# Designing a minibinder against a Fic family protein

The target is a Fic family protein from Betaproteobacteria, or possibly one domain of it: MRQVSQTGDWNEWCQFFFEAIYWQAVHNLEIAQSIHALYEEMKFIFTQTLSSKHSLAVLDFVFTYPVFRNSRLSELANIPPATANRFTKALLEKGILTLKEEASGRKSALYSFDRMMKLVRV

The starting design is a minibinder of 65 residues: GPEILLIAFIVVQGAAQYFYKIYFDDDDDDDDDDDDEYDRRYRRYNGFVSFANRILLAYIRSSLS

A model of the two together, with the target as the first chain:
């Protein structure tokens, strides 16, 4: 009967399958490490660029929501809209943010933190 | 412990990668049908990314270095 040979084939298939899961988990761990390194780099850059008591709150927001509307930044980081606008313009001029959609009508501008998006999209 | 947060990140990030491939890796011309459908797909992907990043930030803070 083929049960013994099927059991052997099943073990080899399971090893292949678990190895694939292992390599995917290693890849995602590498993503986490890359994001952590980026966060440490950006702590300095955001503090210098924004020169504000809100700099780290803005940093944490941008890392949590790498694609965001300016109105969401003001709301969730609890900063005045004019201040949020100044901050996003400063980060845009530094090349840290990319403008994806200009403000129009009822929608605030849409920004992207492309260095983060490149890490998580892969 | 903090290892649970890292495991959670790995799982949620894997889900985000899976949904990105399903929603955006096929270049069939179904986009002609509904721009609102494309926006919904992109919002779901961004939701997973944001959730994963929130978990990772909690992990980074718990490591306190």
């Amino acid at each position: 009967m083929r049960q013994v040979s099927q059991t052997g084939d099943w073990n080899e298939w399971c090893q292949f399958f678990f190895e694939a899961i292992y390599w995917q988990a290693v890849h995602n761990l590498e993503i986490a490490q890359s994001i952590h390194a980026l966060y440490e780099e950006m702590k300095f850059i955001f503090t210098q660029t924004l020169s504000s008591k809100h700099s780290l709150a803005v940093l944490d927001f941008v890392f949590t929501y790498p694609v965001f509307r300016n109105s969401r930044l003001s709301e969730l980081a609890n900063i005045p809209p004019a201040t949020a606008n100044r901050f996003t313009k400063a980060l845009l001029e530094k090349g840290i943010l990319t403008l994806k959609e200009e403000a129009s009508g009822r929608k605030s501008a849409l920004y992207s933190f492309d260095r983060m998006m490149k890490l998580v999209r892969v | 412990g903090p290892e649970i947060l890292l495991i959670a990140f790995i799982v949620v990030q894997g889900a985000a990668q899976y949904f990105y491939k399903i929603y955006f890796d096929d270049d069939d011309d179904d986009d002609d049908d509904d721009d609102d459908e494309y926006d919904r797909r992109y919002r779901r992907y961004n939701g997973f990314v944001s959730f994963a990043n929130r978990i990772l930030l909690a992990y980074i803070r718990s490591s306190l270095s």

The binder lays two helices across a largely helical site. Its first helix runs along target residues Q24 to I35 and reaches the target's C-terminal tail, V120 to V122. Its second passes from that tail over the target's F63 to P66 stretch, and on to H36, Y39 and D60. All structures and binding effects described here are inferred by computation, not measured.

Each step applies one or two substitutions to the current lead, the best design so far, beginning with the starting design.

Step 1. With F9Q, computed binding goes down sharply. F9, in the binder's first helix, rests against target A32 and I35. Glutamine puts a polar amide where an aromatic ring covered these nonpolar side chains, which probably explains the loss. The variant cannot be placed reliably on the target, so its new contacts are unknown.

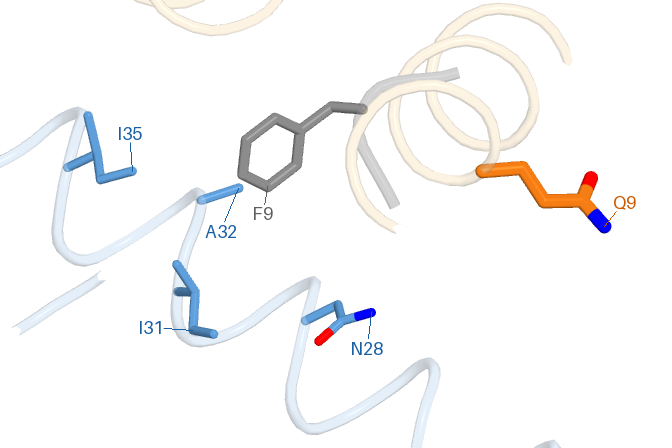
F9Q laid onto the earlier design's pose, with the old side chain in gray, the new one in orange and target N28, I31, A32 and I35 in blue. Each close-up shows one of several predicted models, with close polar atoms joined by dashes; a bond that most other predictions lack is treated as absent in the text.

Step 2. L56M ranks worse than the current lead. Binder L56 meets the same A32 and I35 patch from the second helix. Methionine is also hydrophobic, but longer and more flexible, so shape may matter here as well. The model offers no dependable pose in which to check this.

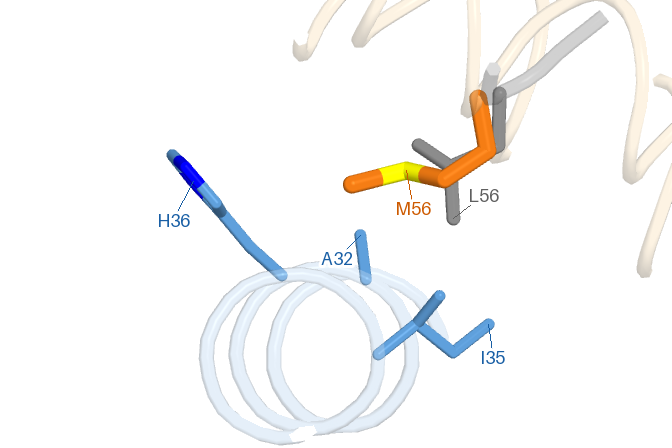
L56M beside target A32, I35 and H36.

Step 3. The L57V variant is expected to be a much weaker binder. L57, in the second helix, nestles against target Y39, D60 and F63. The new arrangement is uncertain, but valine is shorter and less comfortable in a helix, and may fail to fill that space.

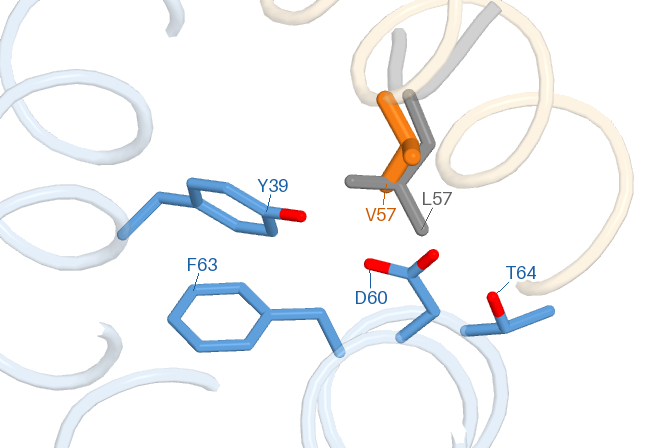
L57V with target Y39, D60, F63 and T64.

Step 4. L6P ranks far worse. L6 lies early in the binder's first helix, against target L29. Proline removes most of that hydrophobic reach and lacks the backbone NH that helical hydrogen bonding needs. Either effect could explain why no clear binding mode emerges.

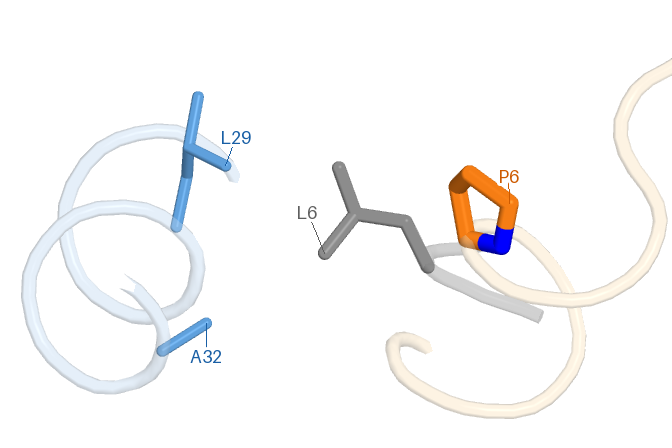
L6P laid onto the earlier design's pose, near target L29 and A32.

Step 5. Y45V and L56I together bring computed binding down. In the lead's second helix, Y45 only grazes target M117, V120 and R121, while L56 covers A32 and I35. Both replacements branch close to the backbone, which helices tend to disfavor. The resulting complex is uncertain, and the two effects cannot be separated.

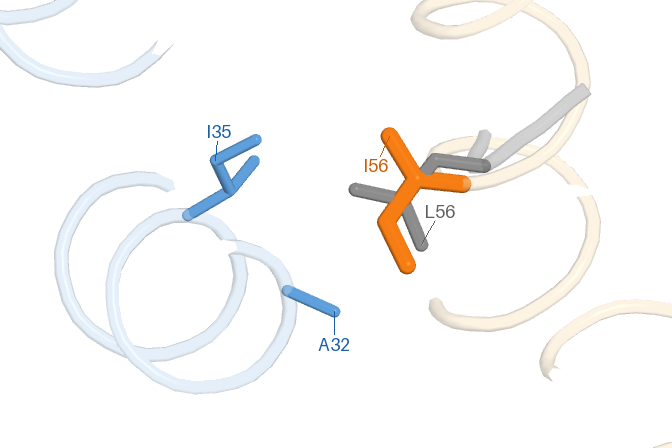
L56I next to target A32 and I35.

Step 6. Q17R ranks far below the current lead. Q17, in the first helix, hydrogen bonds to target Q24 and N28 and touches V122. Its amide can both donate and accept hydrogen bonds, whereas arginine's longer, charged side chain only donates. That mismatch is a plausible cause, though no trustworthy pose confirms it.

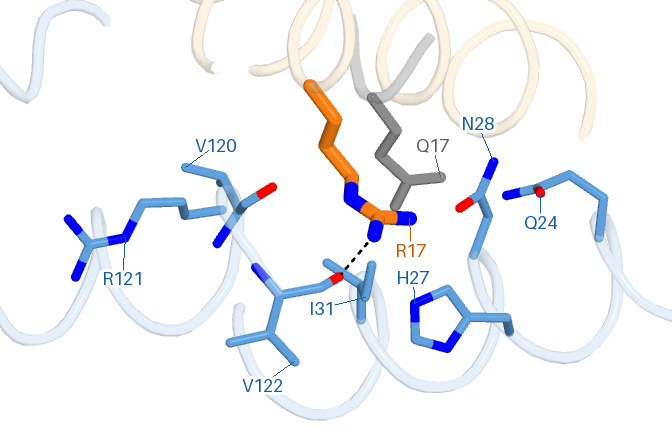
Q17R among target Q24, H27, N28, R121 and V122.

Step 7. Q17D also sends computed binding far down. Its contacts are unresolved, but aspartate may be too short to reach target Q24 and N28 as glutamine does. Since both charges fare badly, the position seems to prefer a neutral amide of the original length.

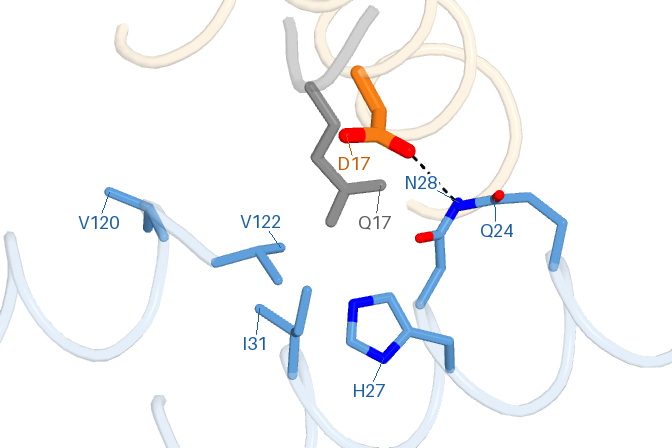
Q17D among target Q24, H27, N28 and V122.

Step 8. The design with N53Q and I60H is expected to be a far weaker binder. In the second helix, N53 hydrogen bonds to the backbone of target F63 and sits against T64 and M116, while I60 leans on H36 and Y39. A longer amide could misalign the hydrogen bond, and histidine could suit the aromatic pair less well. With two changes and no settled pose, neither can be singled out.

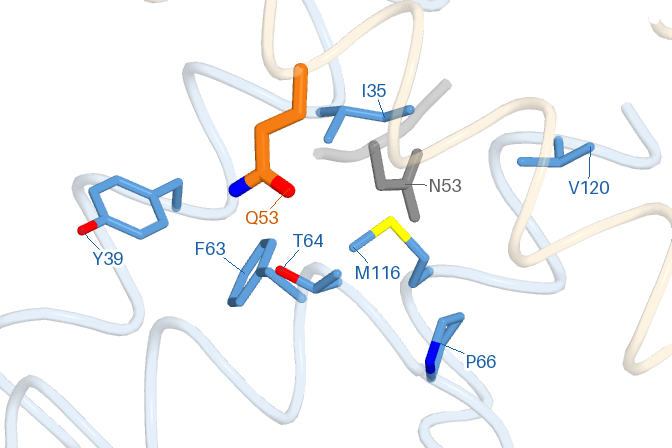
N53Q with target Y39, F63, T64, P66 and M116.

Step 9. L56E ranks far worse. Its placement is unreliable, but a carboxylate facing target A32 and I35 would probably shed water without gaining a polar partner. The drop exceeds that for methionine, consistent with a position that needs hydrophobicity first and leucine's shape second.

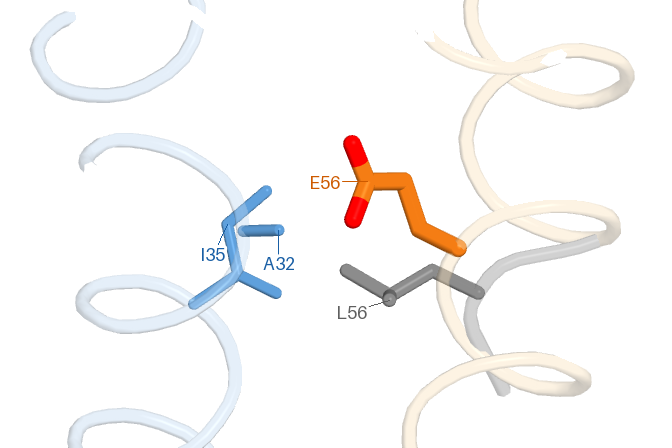
L56E facing target A32 and I35.

Step 10. Computed binding falls steeply with F9Y and I10L. Binder F9 covers target A32 and I35, and neighboring I10 contacts A25 and N28, with a backbone hydrogen bond to N28. The added hydroxyl or the shifted branch might disturb this fit, but the variant docks too uncertainly to tell. The starting design remains the current lead.

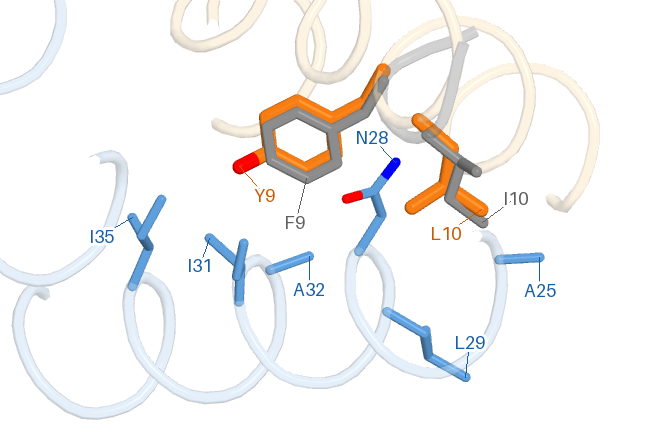
F9Y and I10L along target A25, N28, L29, A32 and I35.

Step 11. With N46L, computed binding goes up sharply. In the second helix, N46 only brushes target V67 and M117, whereas leucine settles against V67. Covering that nonpolar side chain with a hydrophobic one likely outweighs the contacts lost elsewhere, binder Q17 with target V122 and binder N53 with target T64. This variant becomes the current lead.

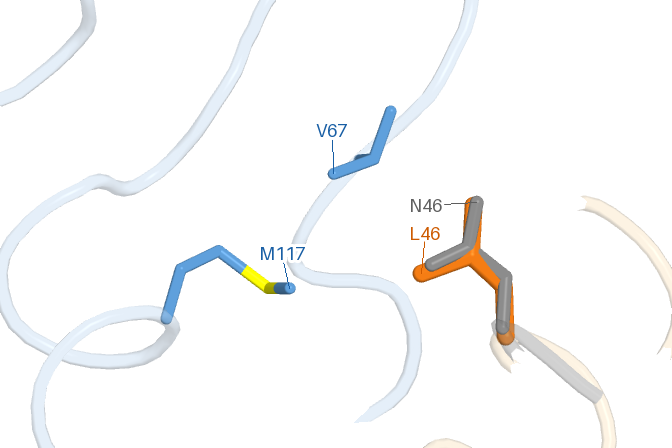
N46L beside target V67 and M117.

Step 12. Q13L ranks about level with the new lead. Q13, in the first helix, touches target N28 and hydrogen bonds to the backbone of V120. Leucine gives up that bond and lies against N28, I31 and V120, apparently an even trade. The lead keeps Q13.

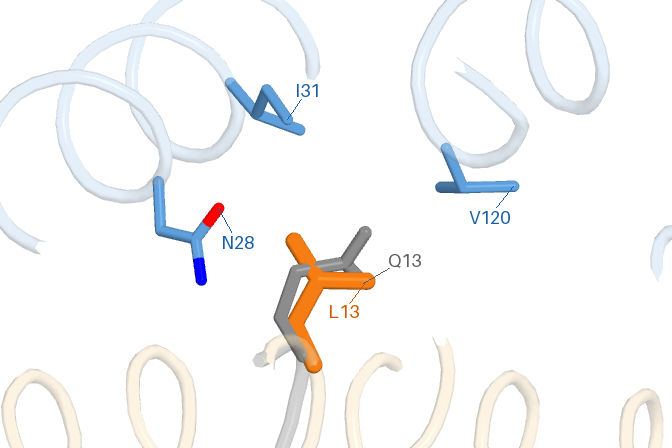
Q13L with target N28, I31 and V120.

Step 13. Combining Q13L with Y42D gives what is expected to be a stronger binder. L13 contacts target N28 and I31. Binder Y42, which hydrogen bonds to target R121 in the starting design, only skims V67 and M117 in the lead, and D42 makes no lasting contact. Nearby, binder Y45 now hydrogen bonds to the backbone of target V120 and rests on V120 and V122, while binder Y20 loses target R121 and binder V49 loses P66. Since Q13L alone is neutral, Y42D seems to make the difference, at least alongside L13, perhaps by freeing room for Y45. Both substitutions join the current lead.

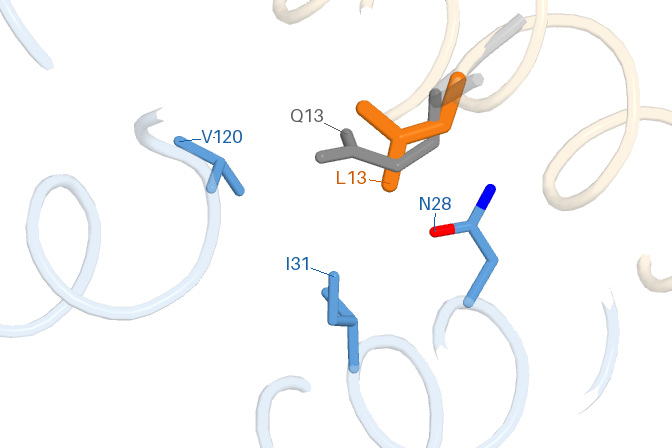
Q13L in the paired variant, near target N28, I31 and V120.

Step 14. I10S with the reversion L13Q ranks far worse. Binder I10 lies against target A25, N28 and L29. Serine keeps the backbone hydrogen bond to N28 and adds one from its side chain, but loses that packing, while Q13 regains its bond to the V120 backbone. Among other shifts, binder L6 leaves target L29. Lost hydrophobic contact at position 10 is the likelier cause, given step 12, although I10S is not tested alone.

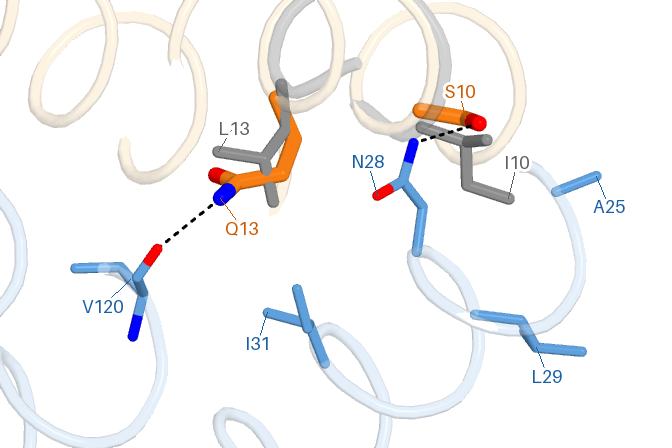
I10S and L13Q with target A25, N28, L29, I31 and V120.

Step 15. Y45S is expected to make a much weaker binder. The lead's Y45 holds the target's tail, hydrogen bonding to the V120 backbone and covering V120 and V122. Serine has a hydroxyl too, but presumably lacks the reach, and makes no persistent contact. Binder Y20 also loses target V122, although L13 picks up V120.

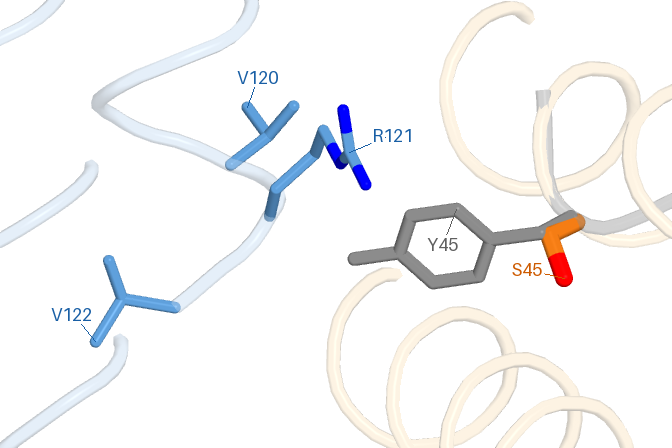
Y45S near target V120, R121 and V122.

Step 16. When Y45S is paired with L64N, computed binding again drops a long way. S45 loses the tyrosine's hold on the target's tail as before. L64, in the binder's terminal loop, has no regular partner, and asparagine there only glances off target E40 and K43, apparently too little to compensate.

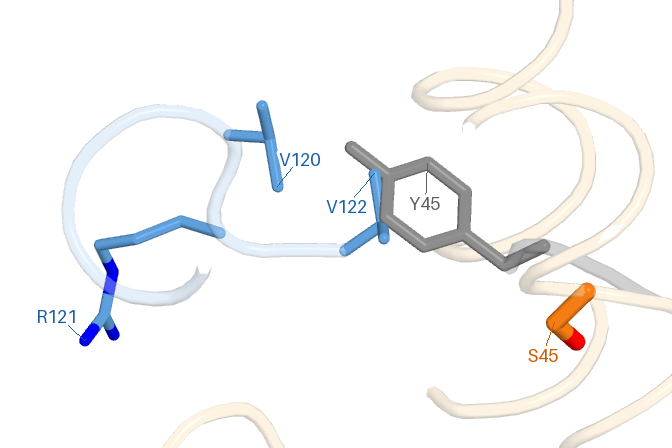
Y45S in the paired variant, with target V120, R121 and V122.

Step 17. G1S with S63I ranks worse. The binder's first residue has no stable target contact in either form. At the end of the second helix, I63 gains a contact with target H36 that serine lacked, yet binder Y20 and Y45 both lose their packing against target V122. Those losses may account for the drop, but the contacts do not show how either distant substitution would cause them.

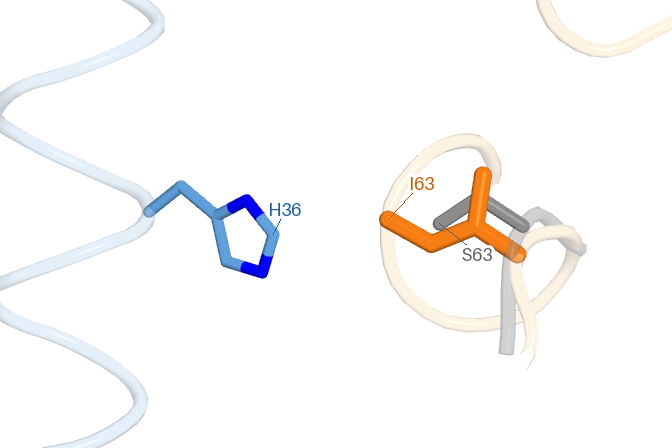
S63I beside target H36.

The best design is the lead from step 13, which carries Q13L, Y42D and N46L. It ranks far better than the start and has a confidently predicted interface.

Its sequence is: GPEILLIAFIVVLGAAQYFYKIYFDDDDDDDDDDDDEYDRRDRRYLGFVSFANRILLAYIRSSLS

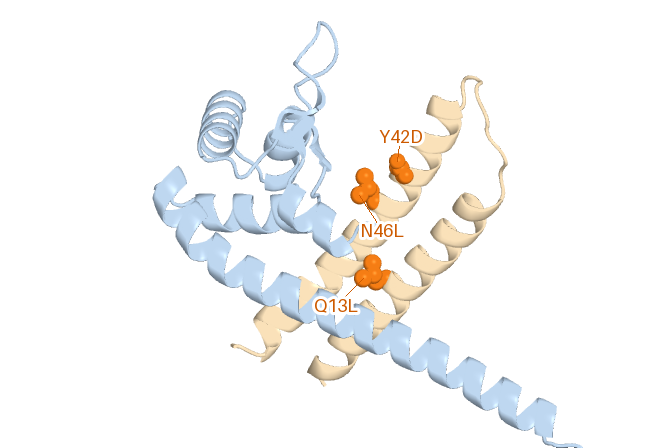
The whole final complex, with the target in pale blue, the binder in pale orange and the side chains changed by Q13L, Y42D and N46L as orange spheres.

For this target, the predictions favor closely fitted hydrophobic side chains along both binder helices. L6 and I10 cover the target's A25 to L29 stretch, F9 and L56 share A32 and I35, and L57 and I60 flank Y39. Leucine at binder position 46, against target V67 and M117, gives the clearest computed gain. Binder position 45 favors a tyrosine that reaches the target's tail, an arrangement seen once D42 and L13 are both present.

The modelled polar contacts favor a neutral glutamine at binder position 17 for target Q24 and N28, while position 13 accepts glutamine or leucine. Binder S50 and N53 bond to the target backbone, R54 bonds to Y65 and R61 forms a salt bridge with D60, though none is tested alone. The predictions argue against charge at binder positions 17 and 56, glutamine at 9, proline at 6 and smaller side chains at 45, 57 and probably 10. Even a conservative hydrophobic swap at 56 is expected to weaken binding.